# Fitting a helical minibinder to a BFN domain

The surface covered by the binder on this target, a BFN domain-containing protein from Trueperaceae, spans a helix with exposed hydrophobic side chains, the neighbouring strands and several loops bearing acidic residues. All structures here were predicted, and all effects on binding were computed from the modelled interfaces rather than measured.

Target sequence: MIAASLEDIAVAGDGNQFLALLKTDAGSILPIFIDAFQAISISAGRSGDDPGRPMTHDLILSMIELFGAKIDRIEITDIVEGVYFAMLVIERQGVNFEIDARPSDALAVAVRSQAPILIAEHVVEQNALVDDYGGNAFEA

Starting binder, 77 residues: SYREDARAGYRGLVELFRDEELREEVLAAAREIADLSKEQRRELLRQARDAGNEEAVYGLLFLFVIADSIRRRRAAQ

At the outset, binder residues Y10, L61, F62 and V65 gathered around I40 on the target helix, while binder L45 and R49 lay against the target's D49–G52 loop. Each candidate was compared with the baseline, the best design up to that point. Below, residues belong to the binder unless assigned to the target.

## Y10→V, V65→Q and R72→E

The first candidate combined Y10→V, V65→Q and R72→E, and predicted binding was far weaker. Y10 had rested on target F37 and I40, V65 on target A39 and I40, and R72 had formed a salt bridge with target D8. The new binder could not be placed reliably. Lost hydrophobic cover and charge repulsion are both plausible causes.

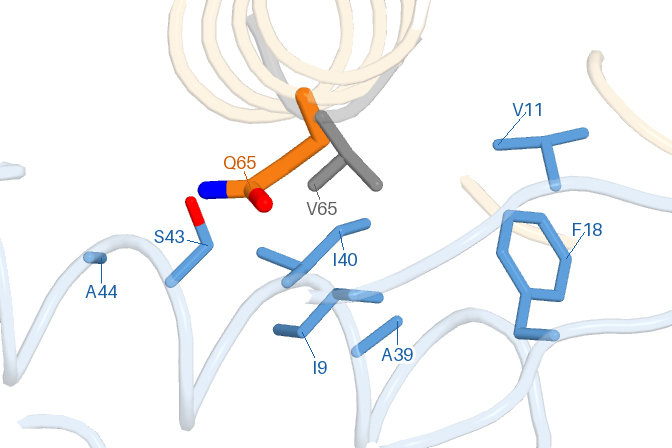
V65→Q, overlaid on the earlier pose near target A39 and I40, with the old side chain gray, the new one orange and target residues blue. Here and below, any dashes link polar atoms that lie close in one sampled model; the text counts only contacts that most of the models share.

## Y58→R, L61→N and R73→N

Y58→R, L61→N and R73→N together also weakened predicted binding greatly, leaving the pose uncertain. Y58 had contacted target M55, L61 had spanned target I40 and D49, and R73 had only grazed target F138 and E139. Making two packing residues polar probably hurt, though their effects could not be separated.

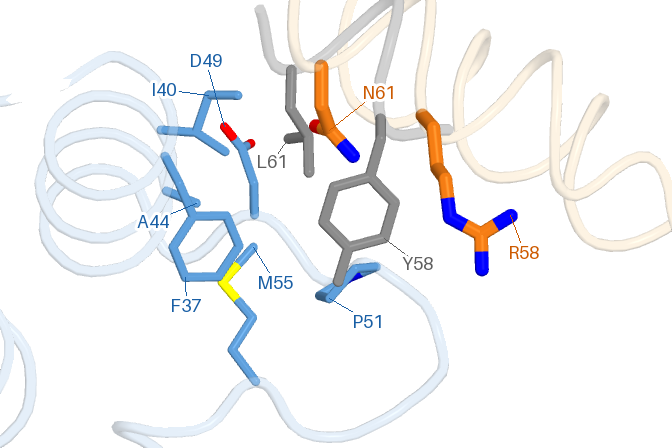
L61→N and Y58→R, overlaid on the earlier pose beside target I40, D49, P51 and M55.

## L45→N

With L45→N alone, predicted binding was much weaker. The leucine, on helix 4, had leaned against target D49 and D50, and no dependable pose emerged without it. Even this acidic loop seemed to benefit from a nonpolar partner, although asparagine may also have destabilized the binder helix.

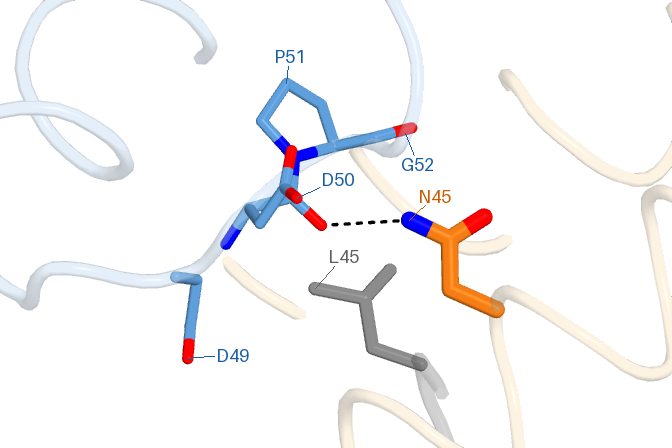
L45→N beside target D49, D50, P51 and G52.

## Y10→M

The replacement Y10→M left predicted binding essentially unchanged and was not kept. From helix 2, methionine covered target F37 and I40 as tyrosine had. This suggested that hydrophobic bulk mattered more here than the ring or its hydroxyl.

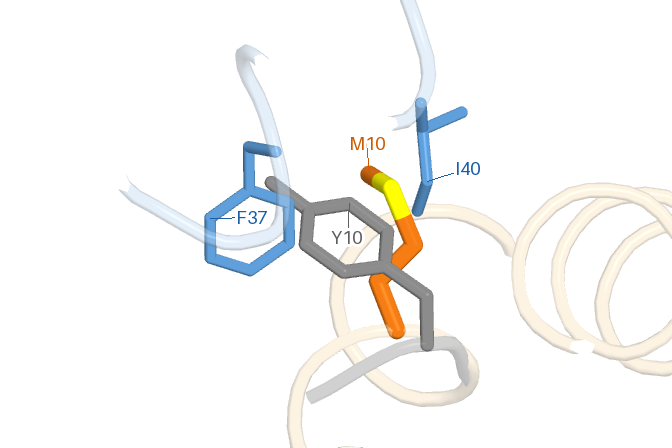
Y10→M with target F37 and I40.

## R49→Y, F62→V and R72→K

Predicted binding fell sharply with R49→Y, F62→V and R72→K. R49 had hydrogen-bonded to the backbone of target D50, F62 had met target F18 and I40, and R72 had paired with target D8. Lysine preserved the charge, but with no trustworthy pose it was unclear which interactions survived.

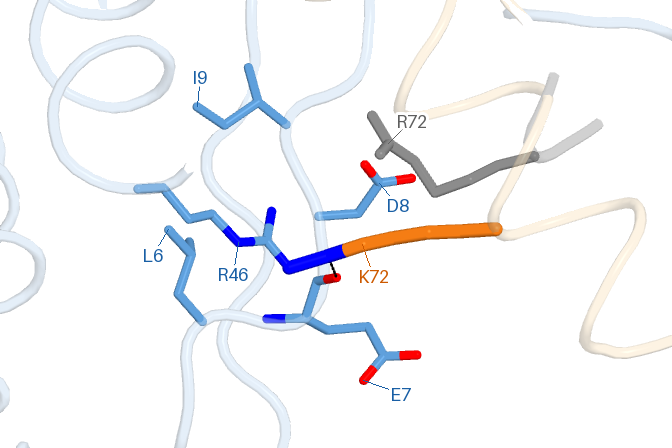
R72→K near target E7, D8 and R46.

## V14→A, R23→M and F64→H

The candidate carrying V14→A, R23→M and F64→H was predicted to bind more weakly. A14 lost a light touch on target A36. M23 exchanged a hydrogen bond to the target D14 backbone for packing against target G15 and N16, while H64 hydrogen-bonded to target D49, where phenylalanine had packed. The binder also shifted, taking Y10 off target F37 and I40 and F17 off target V11, which may have outweighed new contacts from L13.

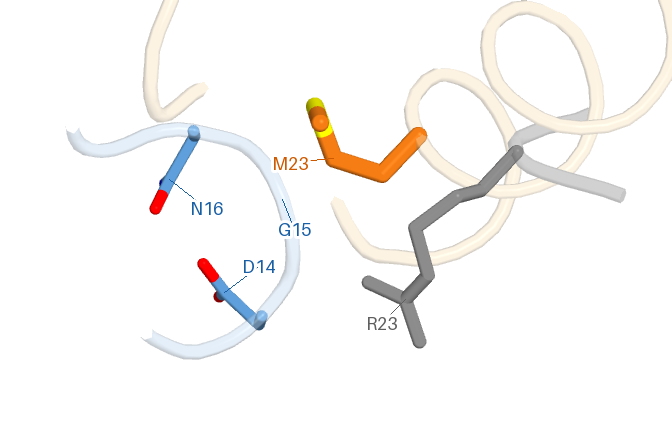
R23→M beside target D14, G15 and N16.

## R7→K, V14→P and L61→T

R7→K, V14→P and L61→T gave far weaker predicted binding, with no reliable placement. R7 and V14 had merely brushed the target, whereas L61 had sat on target I40 and D49. Proline could have distorted helix 2, and threonine may have been too short and polar to stand in for leucine.

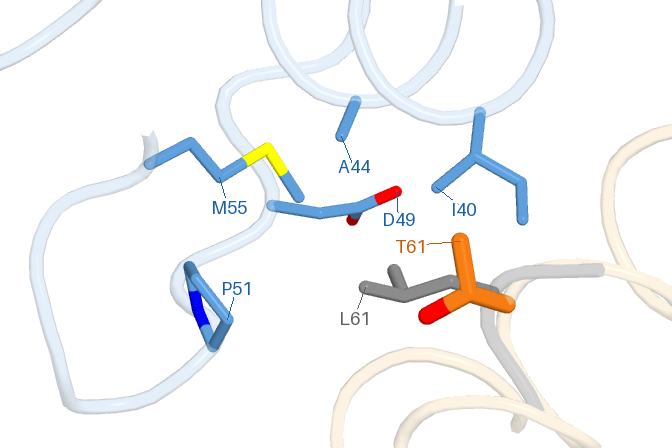
L61→T, overlaid on the earlier pose near target I40, A44 and D49.

## S69→I

S69→I made predicted binding far stronger. Serine, on helix 5, had scarcely reached the target strand at I9–V11; isoleucine settled against target I9, A10 and F18, apparently filling an underused hydrophobic patch. Elsewhere, V14 gained target A36, and F17 traded target G15 for target F18 and F138. This candidate became the baseline.

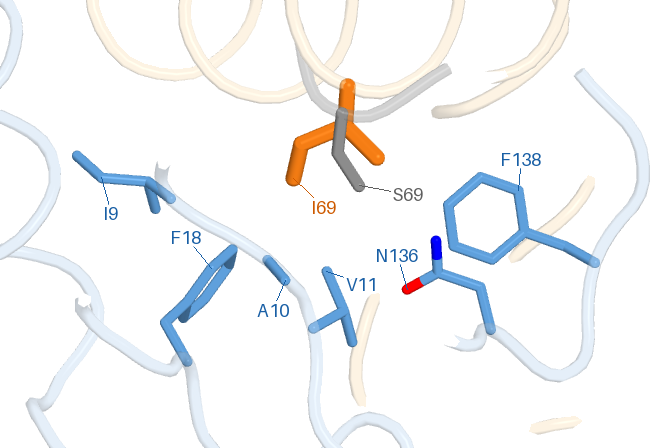
S69→I among target I9, A10, V11 and F18.

## D5→Q, F17→L and A34→V

Adding D5→Q, F17→L and A34→V weakened predicted binding. Positions 5 and 34 had no lasting target contact before or after. F17 had engaged target V11, F18 and F138, but leucine only skimmed target G15 and N16. L13 also took over from Y10 and V14 on the target helix, and no single replacement could be blamed.

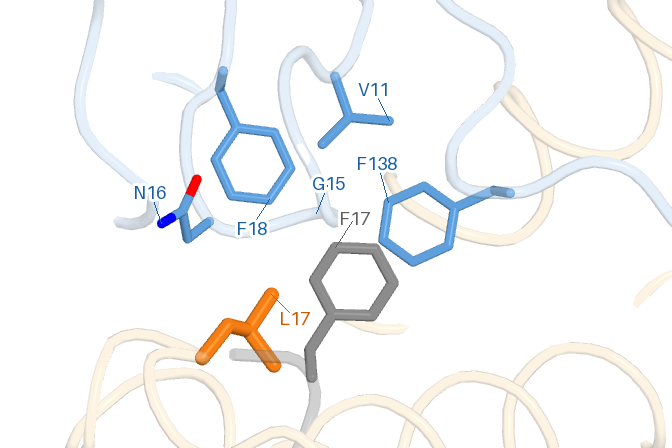
F17→L with target V11, G15, N16, F18 and F138.

## L22→D

Predicted binding was stronger with L22→D, which was carried forward. Neither side chain at this helix 3 position made steady contact with the target, so the effect was presumably indirect. F17 picked up target G15 and F64 packed against target D49, while I69 lost target F18.

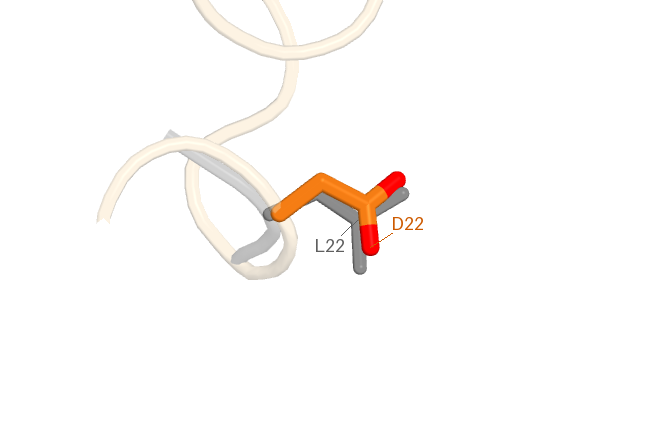
L22→D, with no target residue close enough to be drawn.

## A8→G, F17→L and I33→L

The combination of A8→G, F17→L and I33→L was predicted to bind much more weakly. L17 kept only a glancing contact with target G15, and V14 left target A36. Positions 8 and 33 stayed off the interface, though glycine might have loosened helix 1.

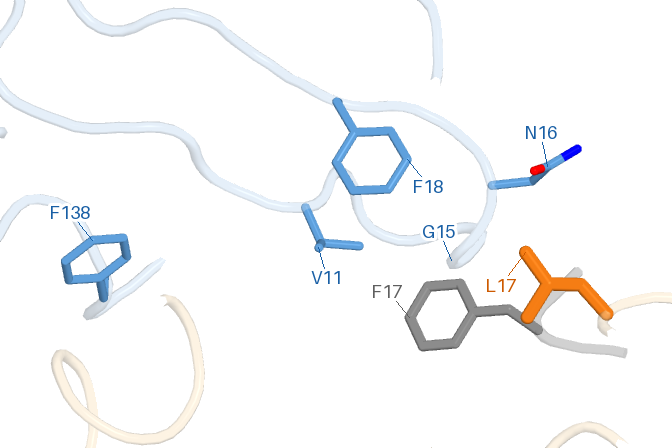
F17→L near target V11, G15, F18 and F138.

## L16→M, F17→L and E55→D

With L16→M, F17→L and E55→D, predicted binding became stronger, and all three entered the baseline. Again L17 gave up the phenylalanine's packing and V14 left target A36, while positions 16 and 55 held no steady target contact. The contacts did not explain the gain. Since F17→L had now accompanied outcomes in both directions, its lost packing could not alone account for the earlier declines.

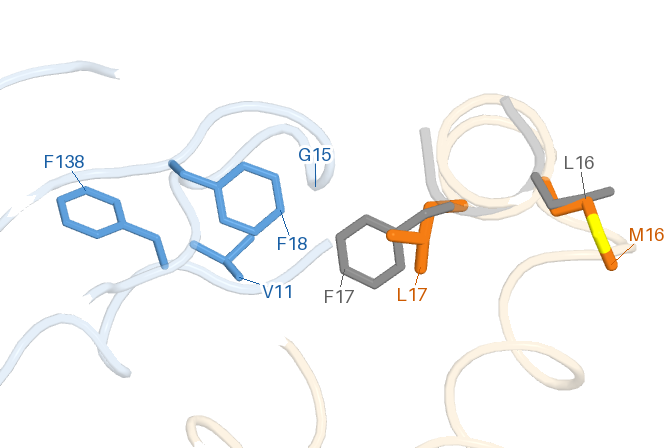
F17→L and L16→M with target V11, G15, F18 and F138.

## Y10→K

Y10→K caused a large drop in predicted binding. Lysine did not hold target F37 and I40, and packing was also lost between R49 and target D50 and between Y58 and target P51. Methionine, of similar length, had been tolerated in the starting design, so charge was the likely problem on this hydrophobic patch.

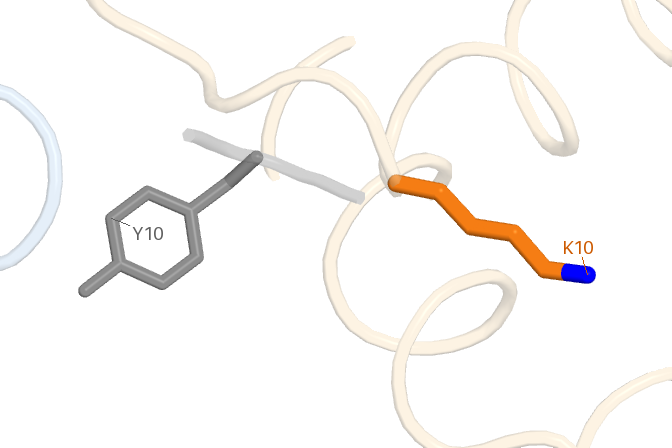
Y10→K, with the old binder overlaid on the new pose and no target residue near enough to draw.

## Y10→F, R49→N and F62→L

Much weaker predicted binding followed Y10→F, R49→N and F62→L. F10 and L62 retained their predecessors' partners, and both added target A36. N49 hydrogen-bonded to the backbone of target P51 instead of D50, and lost arginine's packing along target D50–G52. That reduced hold on the loop was a plausible but unisolated cause, despite a new salt bridge from R41 to target D49.

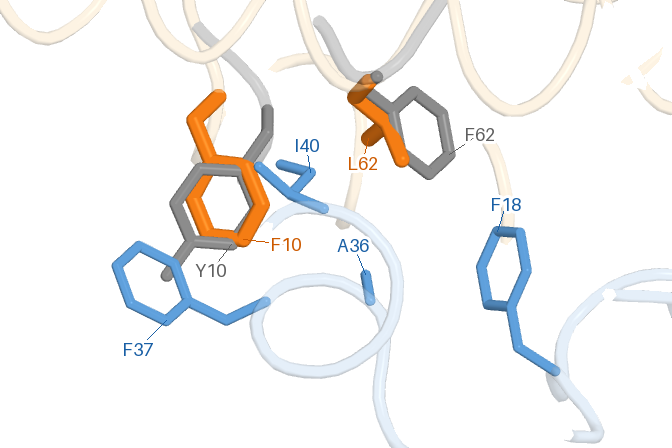
Y10→F and F62→L beside target F18, A36, F37 and I40.

## Y10→A

On its own, Y10→A weakened predicted binding. Alanine still touched target F37 but no longer reached target I40. R7 gained contact with target F37, while Y58 lost target F37 and P51. The penalty was milder than with lysine, consistent with a small nonpolar residue offering partial cover.

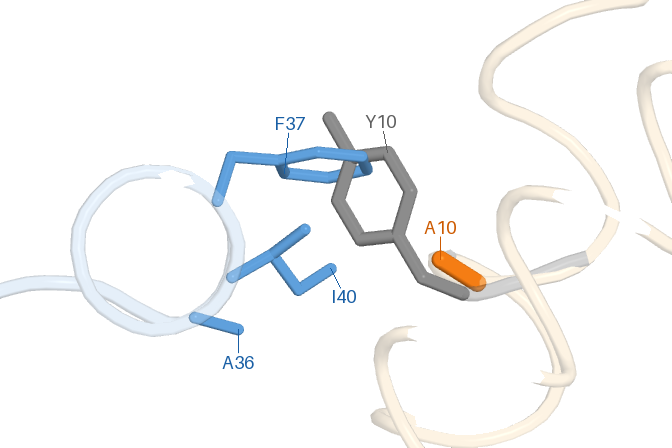
Y10→A with target A36, F37 and I40.

## D68→E

D68→E made no appreciable difference to predicted binding, and the baseline stood. Aspartate had lightly touched target S43, whereas glutamate found no steady partner, and R49 lost its packing on target D50. Position 68 appeared peripheral, at least for this conservative exchange.

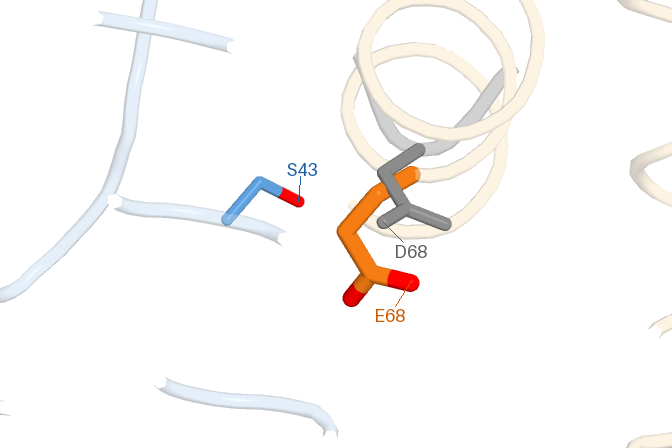
D68→E beside target S43.

## The design with L16→M, F17→L, L22→D, E55→D and S69→I

The best design carried these five replacements. Its predicted binding was far stronger than that of the starting binder, and its interface was modelled with confidence.

Final sequence: SYREDARAGYRGLVEMLRDEEDREEVLAAAREIADLSKEQRRELLRQARDAGNEDAVYGLLFLFVIADIIRRRRAAQ

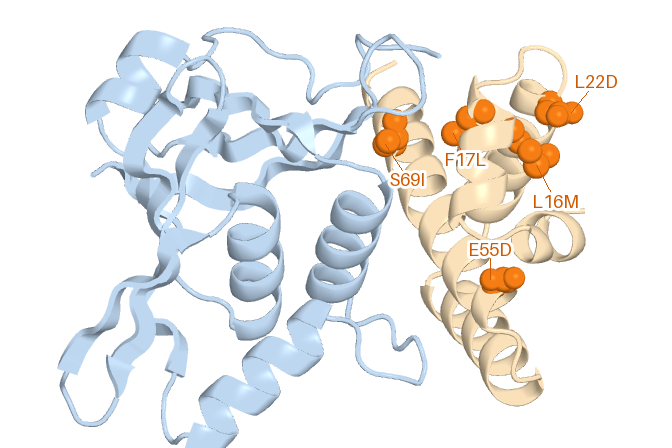
The whole final complex, with the target pale blue, the binder pale orange and side chains that differ from the start as orange spheres.

The predictions favored a hydrophobic face on helix 5, with L61, F62 and V65 around target I40, F62 and I66 on target F18, and Y58 against target F37, P51 and M55. The clearest gain came from a larger nonpolar residue at position 69, facing target I9–V11. Position 10 did best with a bulky, uncharged side chain, tyrosine or methionine, across target F37 and I40.

Around that core, the favored design kept L45 and R49 against the target's D49–G52 loop, and its R72 and R73 formed salt bridges with target D8 and E139, respectively. None of these arginines was tested alone. The gains involving positions 16, 17, 22 and 55 had no clear explanation in direct contacts.

The predictions argued against lysine or alanine at position 10 and asparagine at 45. Less directly, the combined replacements cautioned against polar residues on the hydrophobic face of helix 5, a shorter side chain at 49, and proline or glycine within the helices.